Substitutions in a minibinder against a B-like cyclin

The target is a B-like cyclin from Mesangiospermae.

Target sequence: MQACDEDPALHLEFLANYIAELSLLEYSLLSYSPSLIAASAIFLARFVLQPTKYPWNSTLAHYTQYKPSELSECVKTLHRLSSVGPGSNLPSIREKYSQHKYKFVAKKQCPPQIPAEFFRDAAC

Starting binder sequence: SELRRLMLQGMRELREAQRQGASRAEKEAIVPRYDAKMEAARDRQLAENAGDDDRMEHIQIFYIAHKILLRRFFERLN

Folding the sequences together gives this model.
Amino acid sequence: MQACDEDPALHLEFLANYIAELSLLEYSLLSYSPSLIAASAIFLARFVLQPTKYPWNSTLAHYTQYKPSELSECVKTLHRLSSVGPGSNLPSIREKYSQHKYKFVAKKQCPPQIPAEFFRDAAC
Amino acid sequence: SELRRLMLQGMRELREAQRQGASRAEKEAIVPRYDAKMEAARDRQLAENAGDDDRMEHIQIFYIAHKILLRRFFERLN
């Protein structure tokens, strides 16, 4: 695995943090373990940044202890949260991550669908 | 690991501040302090593992995850 062009580690960091902050105001996600939320936010951030590549791999599954199938429900919920353009209840979080300081990650366009094969464990 | 230890220290400081009746703003100020400590630890670990791309990716992911965990802990205190 290699870093992408420009400053991909920083974009990943800010986007994953943005997604995780969005999750704090969603009641259906409060019951998930914090580690599952963190892994799912990282999964979705990687997907948003590189939509044509598998966001999860065997290395991430090994180190996080989560297979992609175990993340699927949480990731899909986070995807819906981040895809609602005006996250109507979250304008301060969106404004924070729409700044140059955070590389404008809240303005990243989220693809409308996540390919089903990205949640299959065989890729790991 | 050092990242986990720093995160747990941040959580303890947040819990103590809440017990003492600190405001939301006072508690929120703790998080960037520990974010900076975790970032410094991440930077050192990346330097120690330069050239090992898989290990460097793991270090970065682990750092991101622990920042998320600390921020989430702060938010759930309120």

All structures and effects described here are computed predictions, unverified by measurement.

1. Q: Is the variant with R to I at position 72 of the binder predicted to hold the target more weakly than the starting design, or more strongly?
A: Far more strongly, most likely. On helix 3, R72 hydrogen-bonds to target S23 and touches L24 and I37, whereas isoleucine rests against target P34 and I37. Binder R76 also gains a hydrogen bond to the backbone of target L29. This nonpolar patch probably suits a compact hydrocarbon better than a charge. The substitution is carried forward.

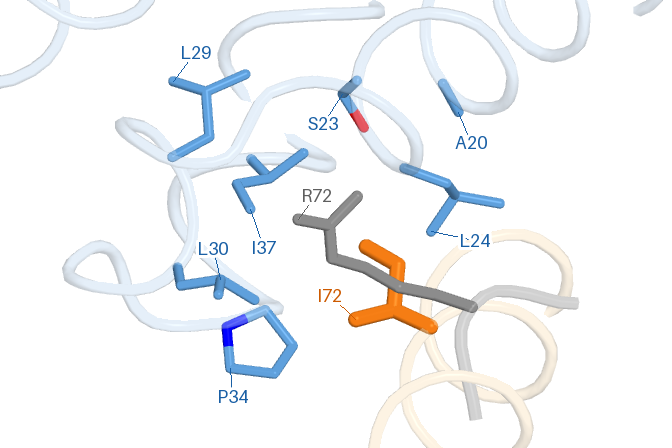
R to I at position 72, with the old side chain gray, the new one orange, and target residues including S23, L24, P34 and I37 blue. Only one of the repeated predictions is pictured each time, with dashes for its possible hydrogen bonds; only those that persist from model to model count as bonds in the text.

2. Q: What does K to R at position 67 do to the strength of the complex?
A: Nothing notable is predicted. Either side chain forms a salt bridge from helix 3 to target E13, so the two positive charges appear interchangeable. K67 stays.

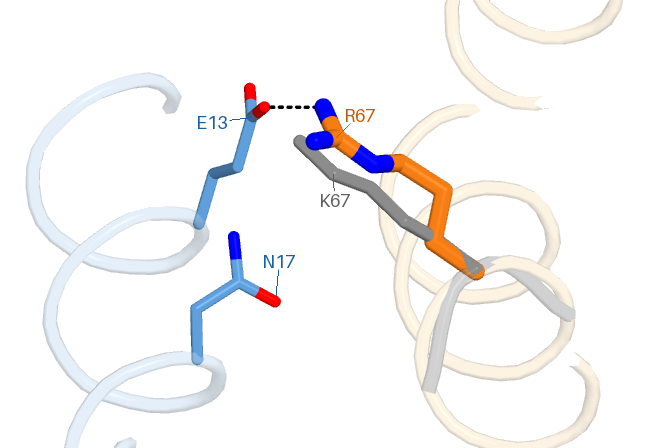
K to R at position 67, with target E13 and N17.

3. Q: Does Q to H at position 60 weaken binding?
A: No, predicted binding looks unaffected. Histidine lies against target A9 as glutamine does, which may be all this helix 3 site needs. Binder H58 loses contact with target Y63 at no evident cost. Q60 stays.

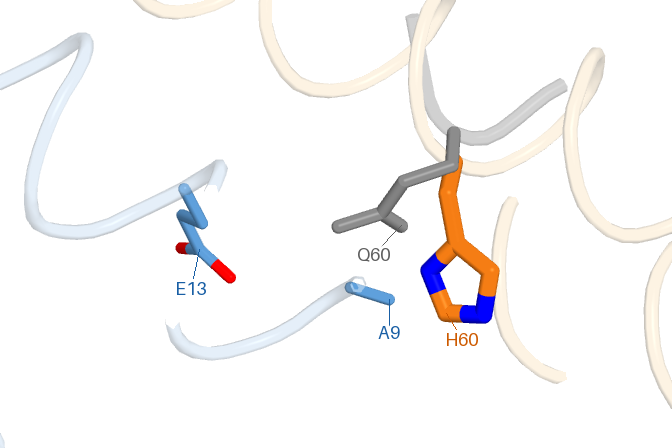
Q to H at position 60, with target A9 and E13.

4. Q: What happens to predicted binding with H to F at position 58 and F to M at position 62?
A: It likely goes up. On helix 3, H58 touches only target Y63, while phenylalanine reaches T59 as well. Position 62 makes no steady contact before or after. Broader nonpolar packing by F58 is a plausible cause, but neither substitution is tested alone. Both are carried forward.

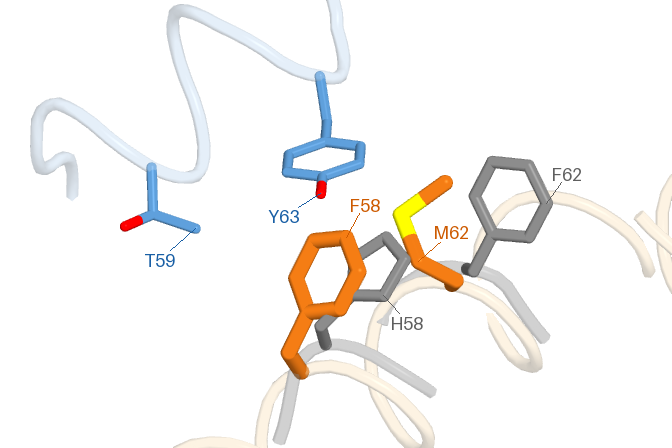
H to F at position 58 and F to M at position 62, with target T59 and Y63.

5. Q: Is the variant with I to W at position 61 predicted to bind more weakly than the best design so far, or more strongly?
A: Far more weakly, most likely. I61, on helix 3, nestles among target I42, R46 and L60. Tryptophan keeps the last two but loses I42, and binder Q60 loses a hydrogen bond to the backbone of target A9. The double ring is probably too bulky here. I61 stays.

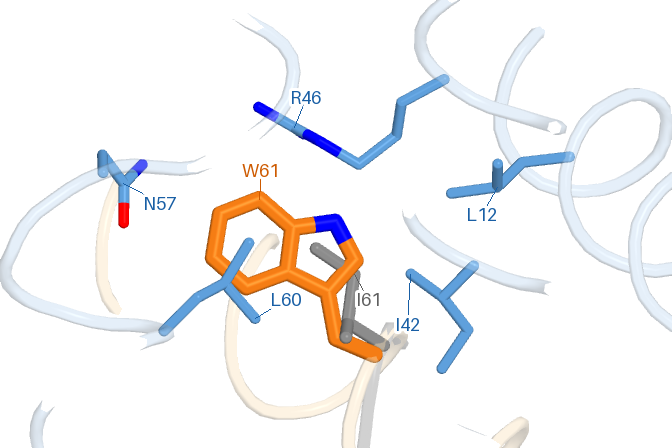
I to W at position 61, with target I42, R46 and L60.

6. Q: What does R to L at position 42 do to the strength of the complex?
A: It is predicted to weaken it. Binder R42 reaches from helix 2 to form a salt bridge with target E13, while leucine finds no lasting contact. Binder Y63 also lets go of E13, and binder Q60 loses its hydrogen bond. The acidic E13 seems to benefit from a positive partner here. R42 stays.

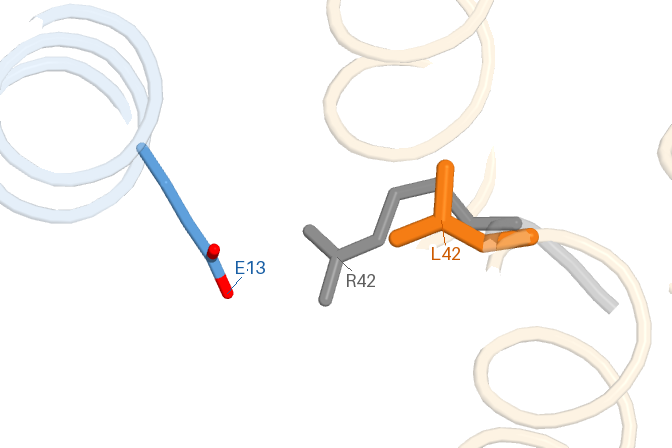
R to L at position 42, with target E13.

7. Q: Does I to F at position 64, together with I to L at position 68, weaken binding?
A: Yes, it is expected to do so sharply. In the middle of helix 3, I64 fits against target L12, E13 and I42, but phenylalanine retains only E13. L68 preserves the contacts with target A16, A20 and A38. Binder I61 separates from target I42 and L60, and new contacts from binder S1, F58 and H66 apparently do not compensate. The ring at 64 is the likelier cause, though it is not tested alone. Neither substitution is kept.

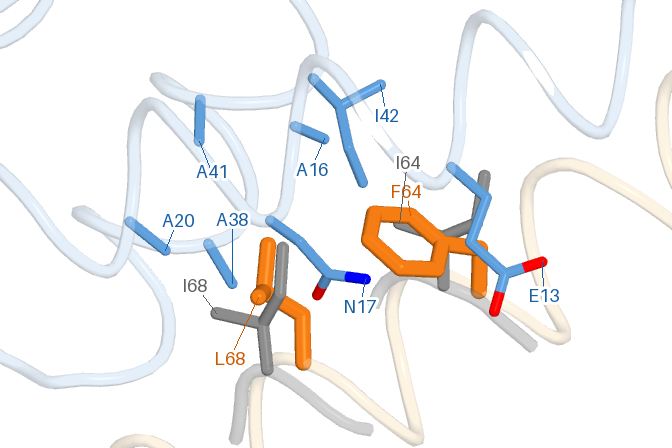
I to F at position 64 and I to L at position 68, with target E13, A16, A20, A38 and I42.

8. Q: What happens to predicted binding with I to N at position 64?
A: It likely goes down a long way. Asparagine still touches target E13 but gives up L12 and I42, and binder Q60 loses its hydrogen bond. A polar amide is presumably a poor partner for those two hydrocarbon side chains. I64 stays.

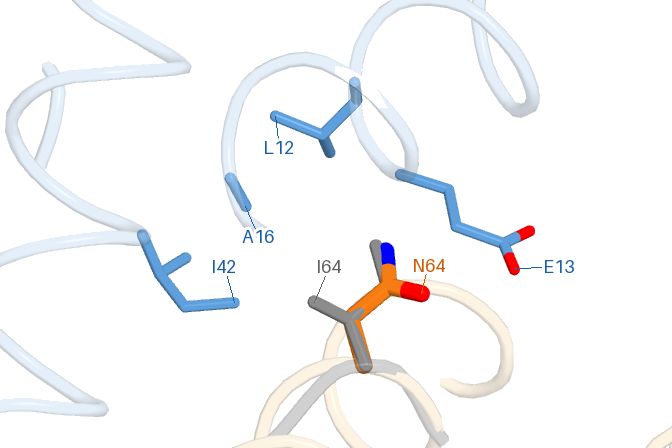
I to N at position 64, with target L12, E13 and I42.

9. Q: Would the variant with E to V at position 75 be expected to bind more weakly than the best design so far, or more strongly?
A: Probably neither; they are roughly equal. Near the end of helix 3, both side chains lean on target L24, suggesting that the negative charge contributes little. E75 stays.

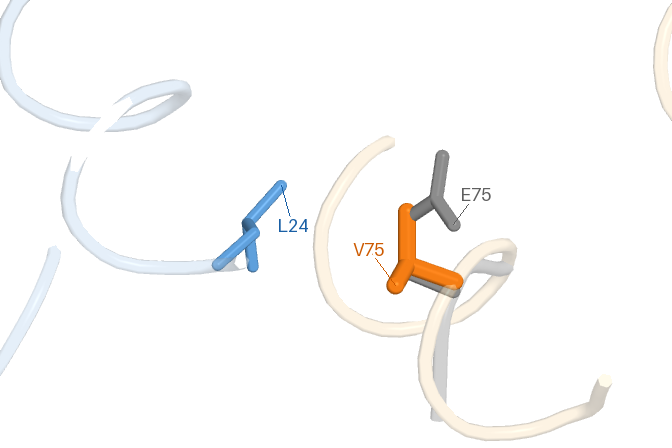
E to V at position 75, with target L24.

10. Q: What does R to L at position 76 do to the strength of the complex?
A: It greatly weakens the modelled complex. From the end of helix 3, arginine hydrogen-bonds to the backbone of target L29 and Y32 and lies against P34. Leucine only grazes P34. Its shorter side chain cannot donate hydrogen bonds, which probably explains the loss. R76 stays.

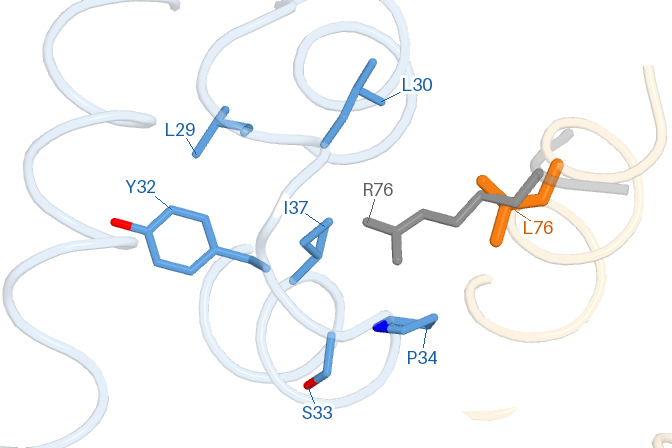
R to L at position 76, with target L29, Y32 and P34.

11. Q: Does K to H at position 67, together with I to L at position 68, weaken binding?
A: No, computed binding looks unaffected. Position 67 trades its salt bridge with target E13 for a hydrogen bond to N17. L68 keeps target A16 and A38 and exchanges A20 for N17. Binder I72 gains target A38, while binder Q60 and Y63 lose their hydrogen bonds. These gains and losses may cancel. Neither substitution is kept.

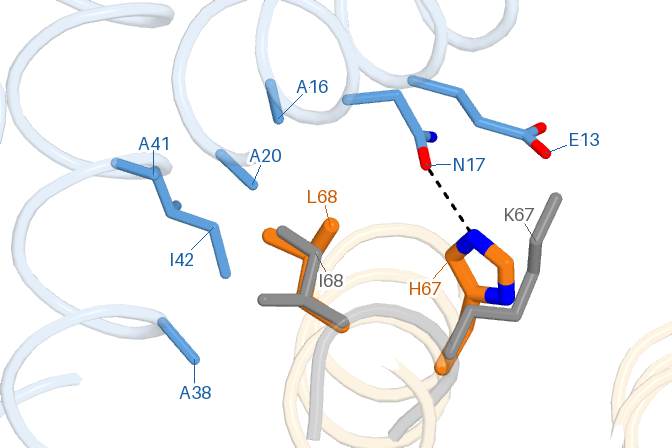
K to H at position 67 and I to L at position 68, with target E13, A16, N17, A20 and A38.

12. Q: What happens to modelled binding with I to L at position 72?
A: It likely stays put. Leucine keeps target P34 and I37 and adds L24, although binder Q60, Y63 and R76 each lose a hydrogen bond. The patch seems to accept either branched hydrocarbon. I72 stays.

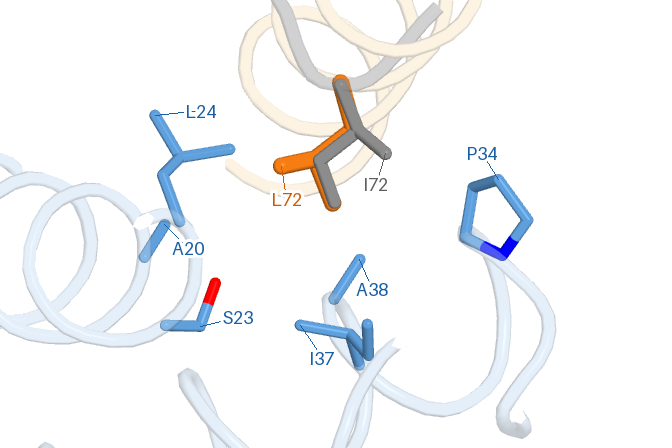
I to L at position 72, with target L24, P34 and I37.

13. Q: Is the variant with I to E at position 68 and E to D at position 75 predicted to bind more weakly than the best design so far, or more strongly?
A: Far more weakly, most likely. E68 touches target A16 and A20 but loses A38, while D75 maintains the contact with target L24. Burying a charge among alanines is the probable cost, though the two substitutions are not separated. Neither is kept.

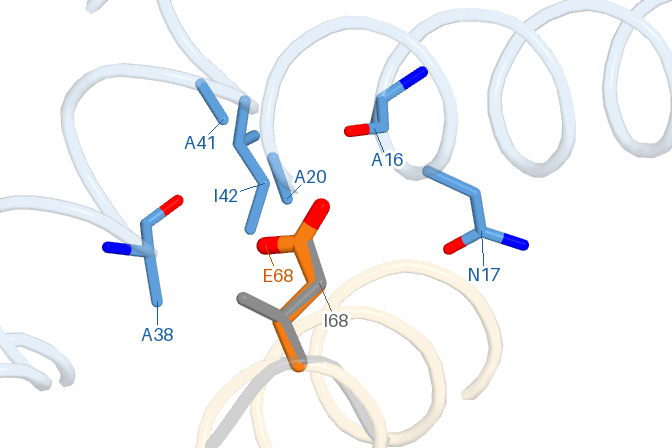
I to E at position 68, with target A16, A20 and A38.

14. Q: What do I to R at position 68 and R to V at position 71 do to the strength of the complex?
A: They are predicted to weaken it greatly. R68 leaves target A16 and A38 and lies against N17 and A20. One turn along the helix, R71 only brushes target L24, and valine has no stable contact. Binder Q60 and Y63 also lose hydrogen bonds. A long, charged side chain probably fits the alanine patch badly, though V71 may contribute. Neither substitution is kept.

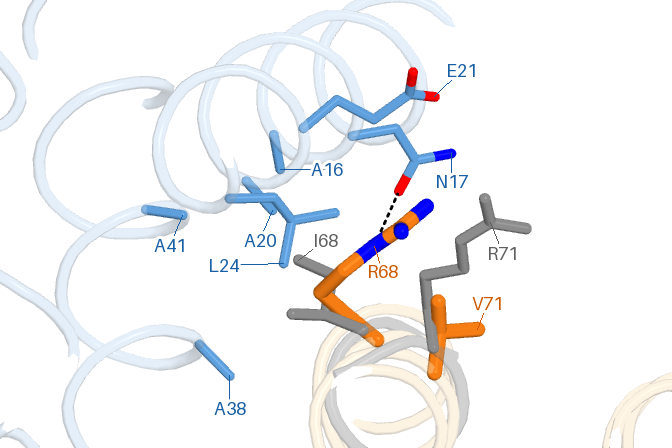
I to R at position 68 and R to V at position 71, with target A16, N17, A20, L24 and A38.

15. Q: Does I to V at position 68 weaken binding?
A: No, modelled binding looks unaffected. Valine keeps target A16 and A38 but no longer reaches A20. Binder A65 picks up target I42, while binder I61 loses target I42 and L60. A slightly smaller side chain seems acceptable if it remains nonpolar. I68 stays.

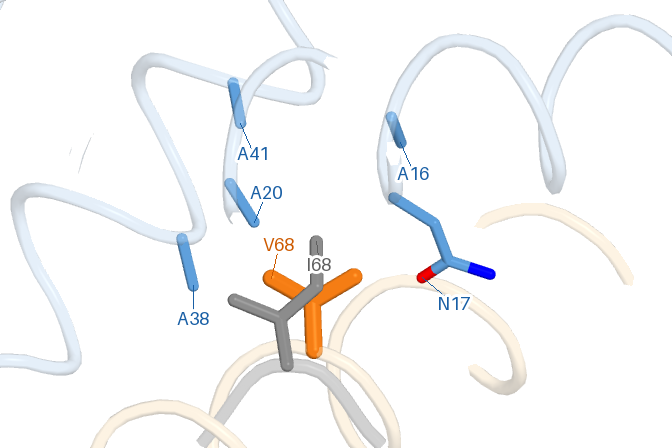
I to V at position 68, with target A16, A20 and A38.

16. Q: What happens to computed binding with I to K at position 68 and R to M at position 76?
A: It likely goes down steeply. The variant cannot be placed reliably on the target, so its contacts are unknown. Lysine would bring a charge to target A16, A20 and A38, and methionine could not replace arginine's hydrogen bonds to target L29 and Y32. Either or both could be responsible, and neither is kept.

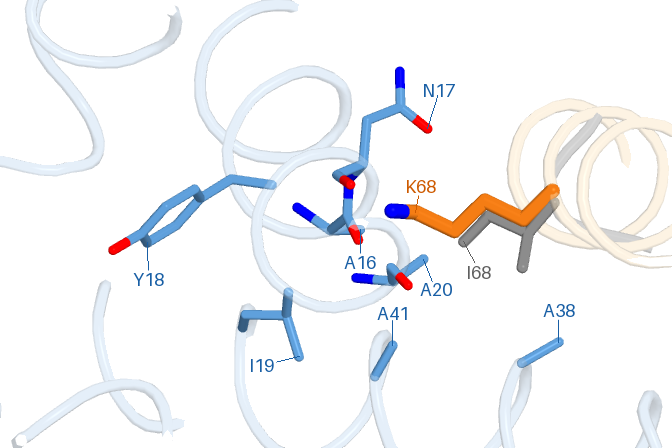
I to K at position 68, laid onto the earlier design's pose, with target A16, A20 and A38.

17. Q: Would the variant with L to T at position 69 be expected to bind more weakly than the best design so far, or more strongly?
A: More strongly, most likely. On helix 3, leucine touches target P34, S35 and A38, and threonine keeps the first two. Binder S1 and H66 gain hydrogen bonds to target Y63, and binder F58 reaches target L60, while binder Q60 and Y63 lose their hydrogen bonds. Threonine's own contacts do not explain the gain; its smaller size may let the helix settle differently. The substitution is carried forward.

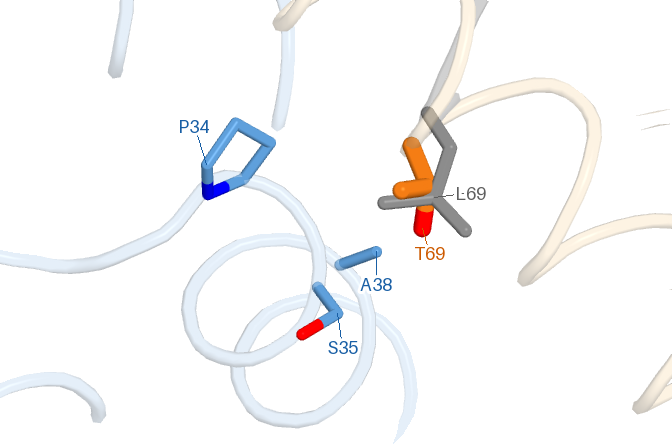
L to T at position 69, with target P34, S35 and A38.

The best design overall combines H to F at position 58, F to M at position 62, L to T at position 69 and R to I at position 72. It is predicted to bind far better than the starting design, and its interface is modelled with confidence.

Final binder sequence: SELRRLMLQGMRELREAQRQGASRAEKEAIVPRYDAKMEAARDRQLAENAGDDDRMEFIQIMYIAHKITLRIFFERLN

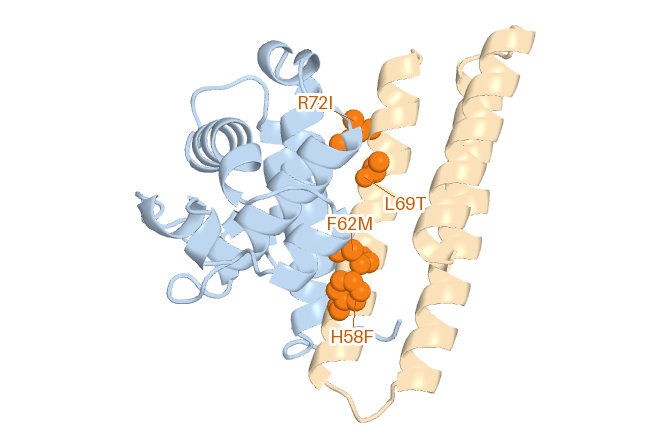
The whole final complex, with the target pale blue, the binder pale orange and the side chains that differ from the start as orange spheres.

Against this target, the predictions favor a row of medium-sized nonpolar side chains on binder helix 3. I61 and I64 flank target I42, I68 covers target A16, A20 and A38, and isoleucine or leucine at 72 meets target P34 and I37. Position 68 also tolerates valine, and leucine when paired with H67. Threonine is preferred to leucine at 69, and F58 and M62 are favored as a pair, both touching target Y63 in the final complex.

Around that row, the predictions favor two binder arginines: R76 for hydrogen bonds to the target backbone at L29 and Y32, and R42 for its positive charge near target E13. Binder positions 60, 67 and 75 appear more forgiving. The predictions argue against replacing either arginine with leucine, against tryptophan at 61 and against asparagine at 64. Judging from paired substitutions, an aromatic ring at 64 and a charge of either sign at 68 are also best avoided.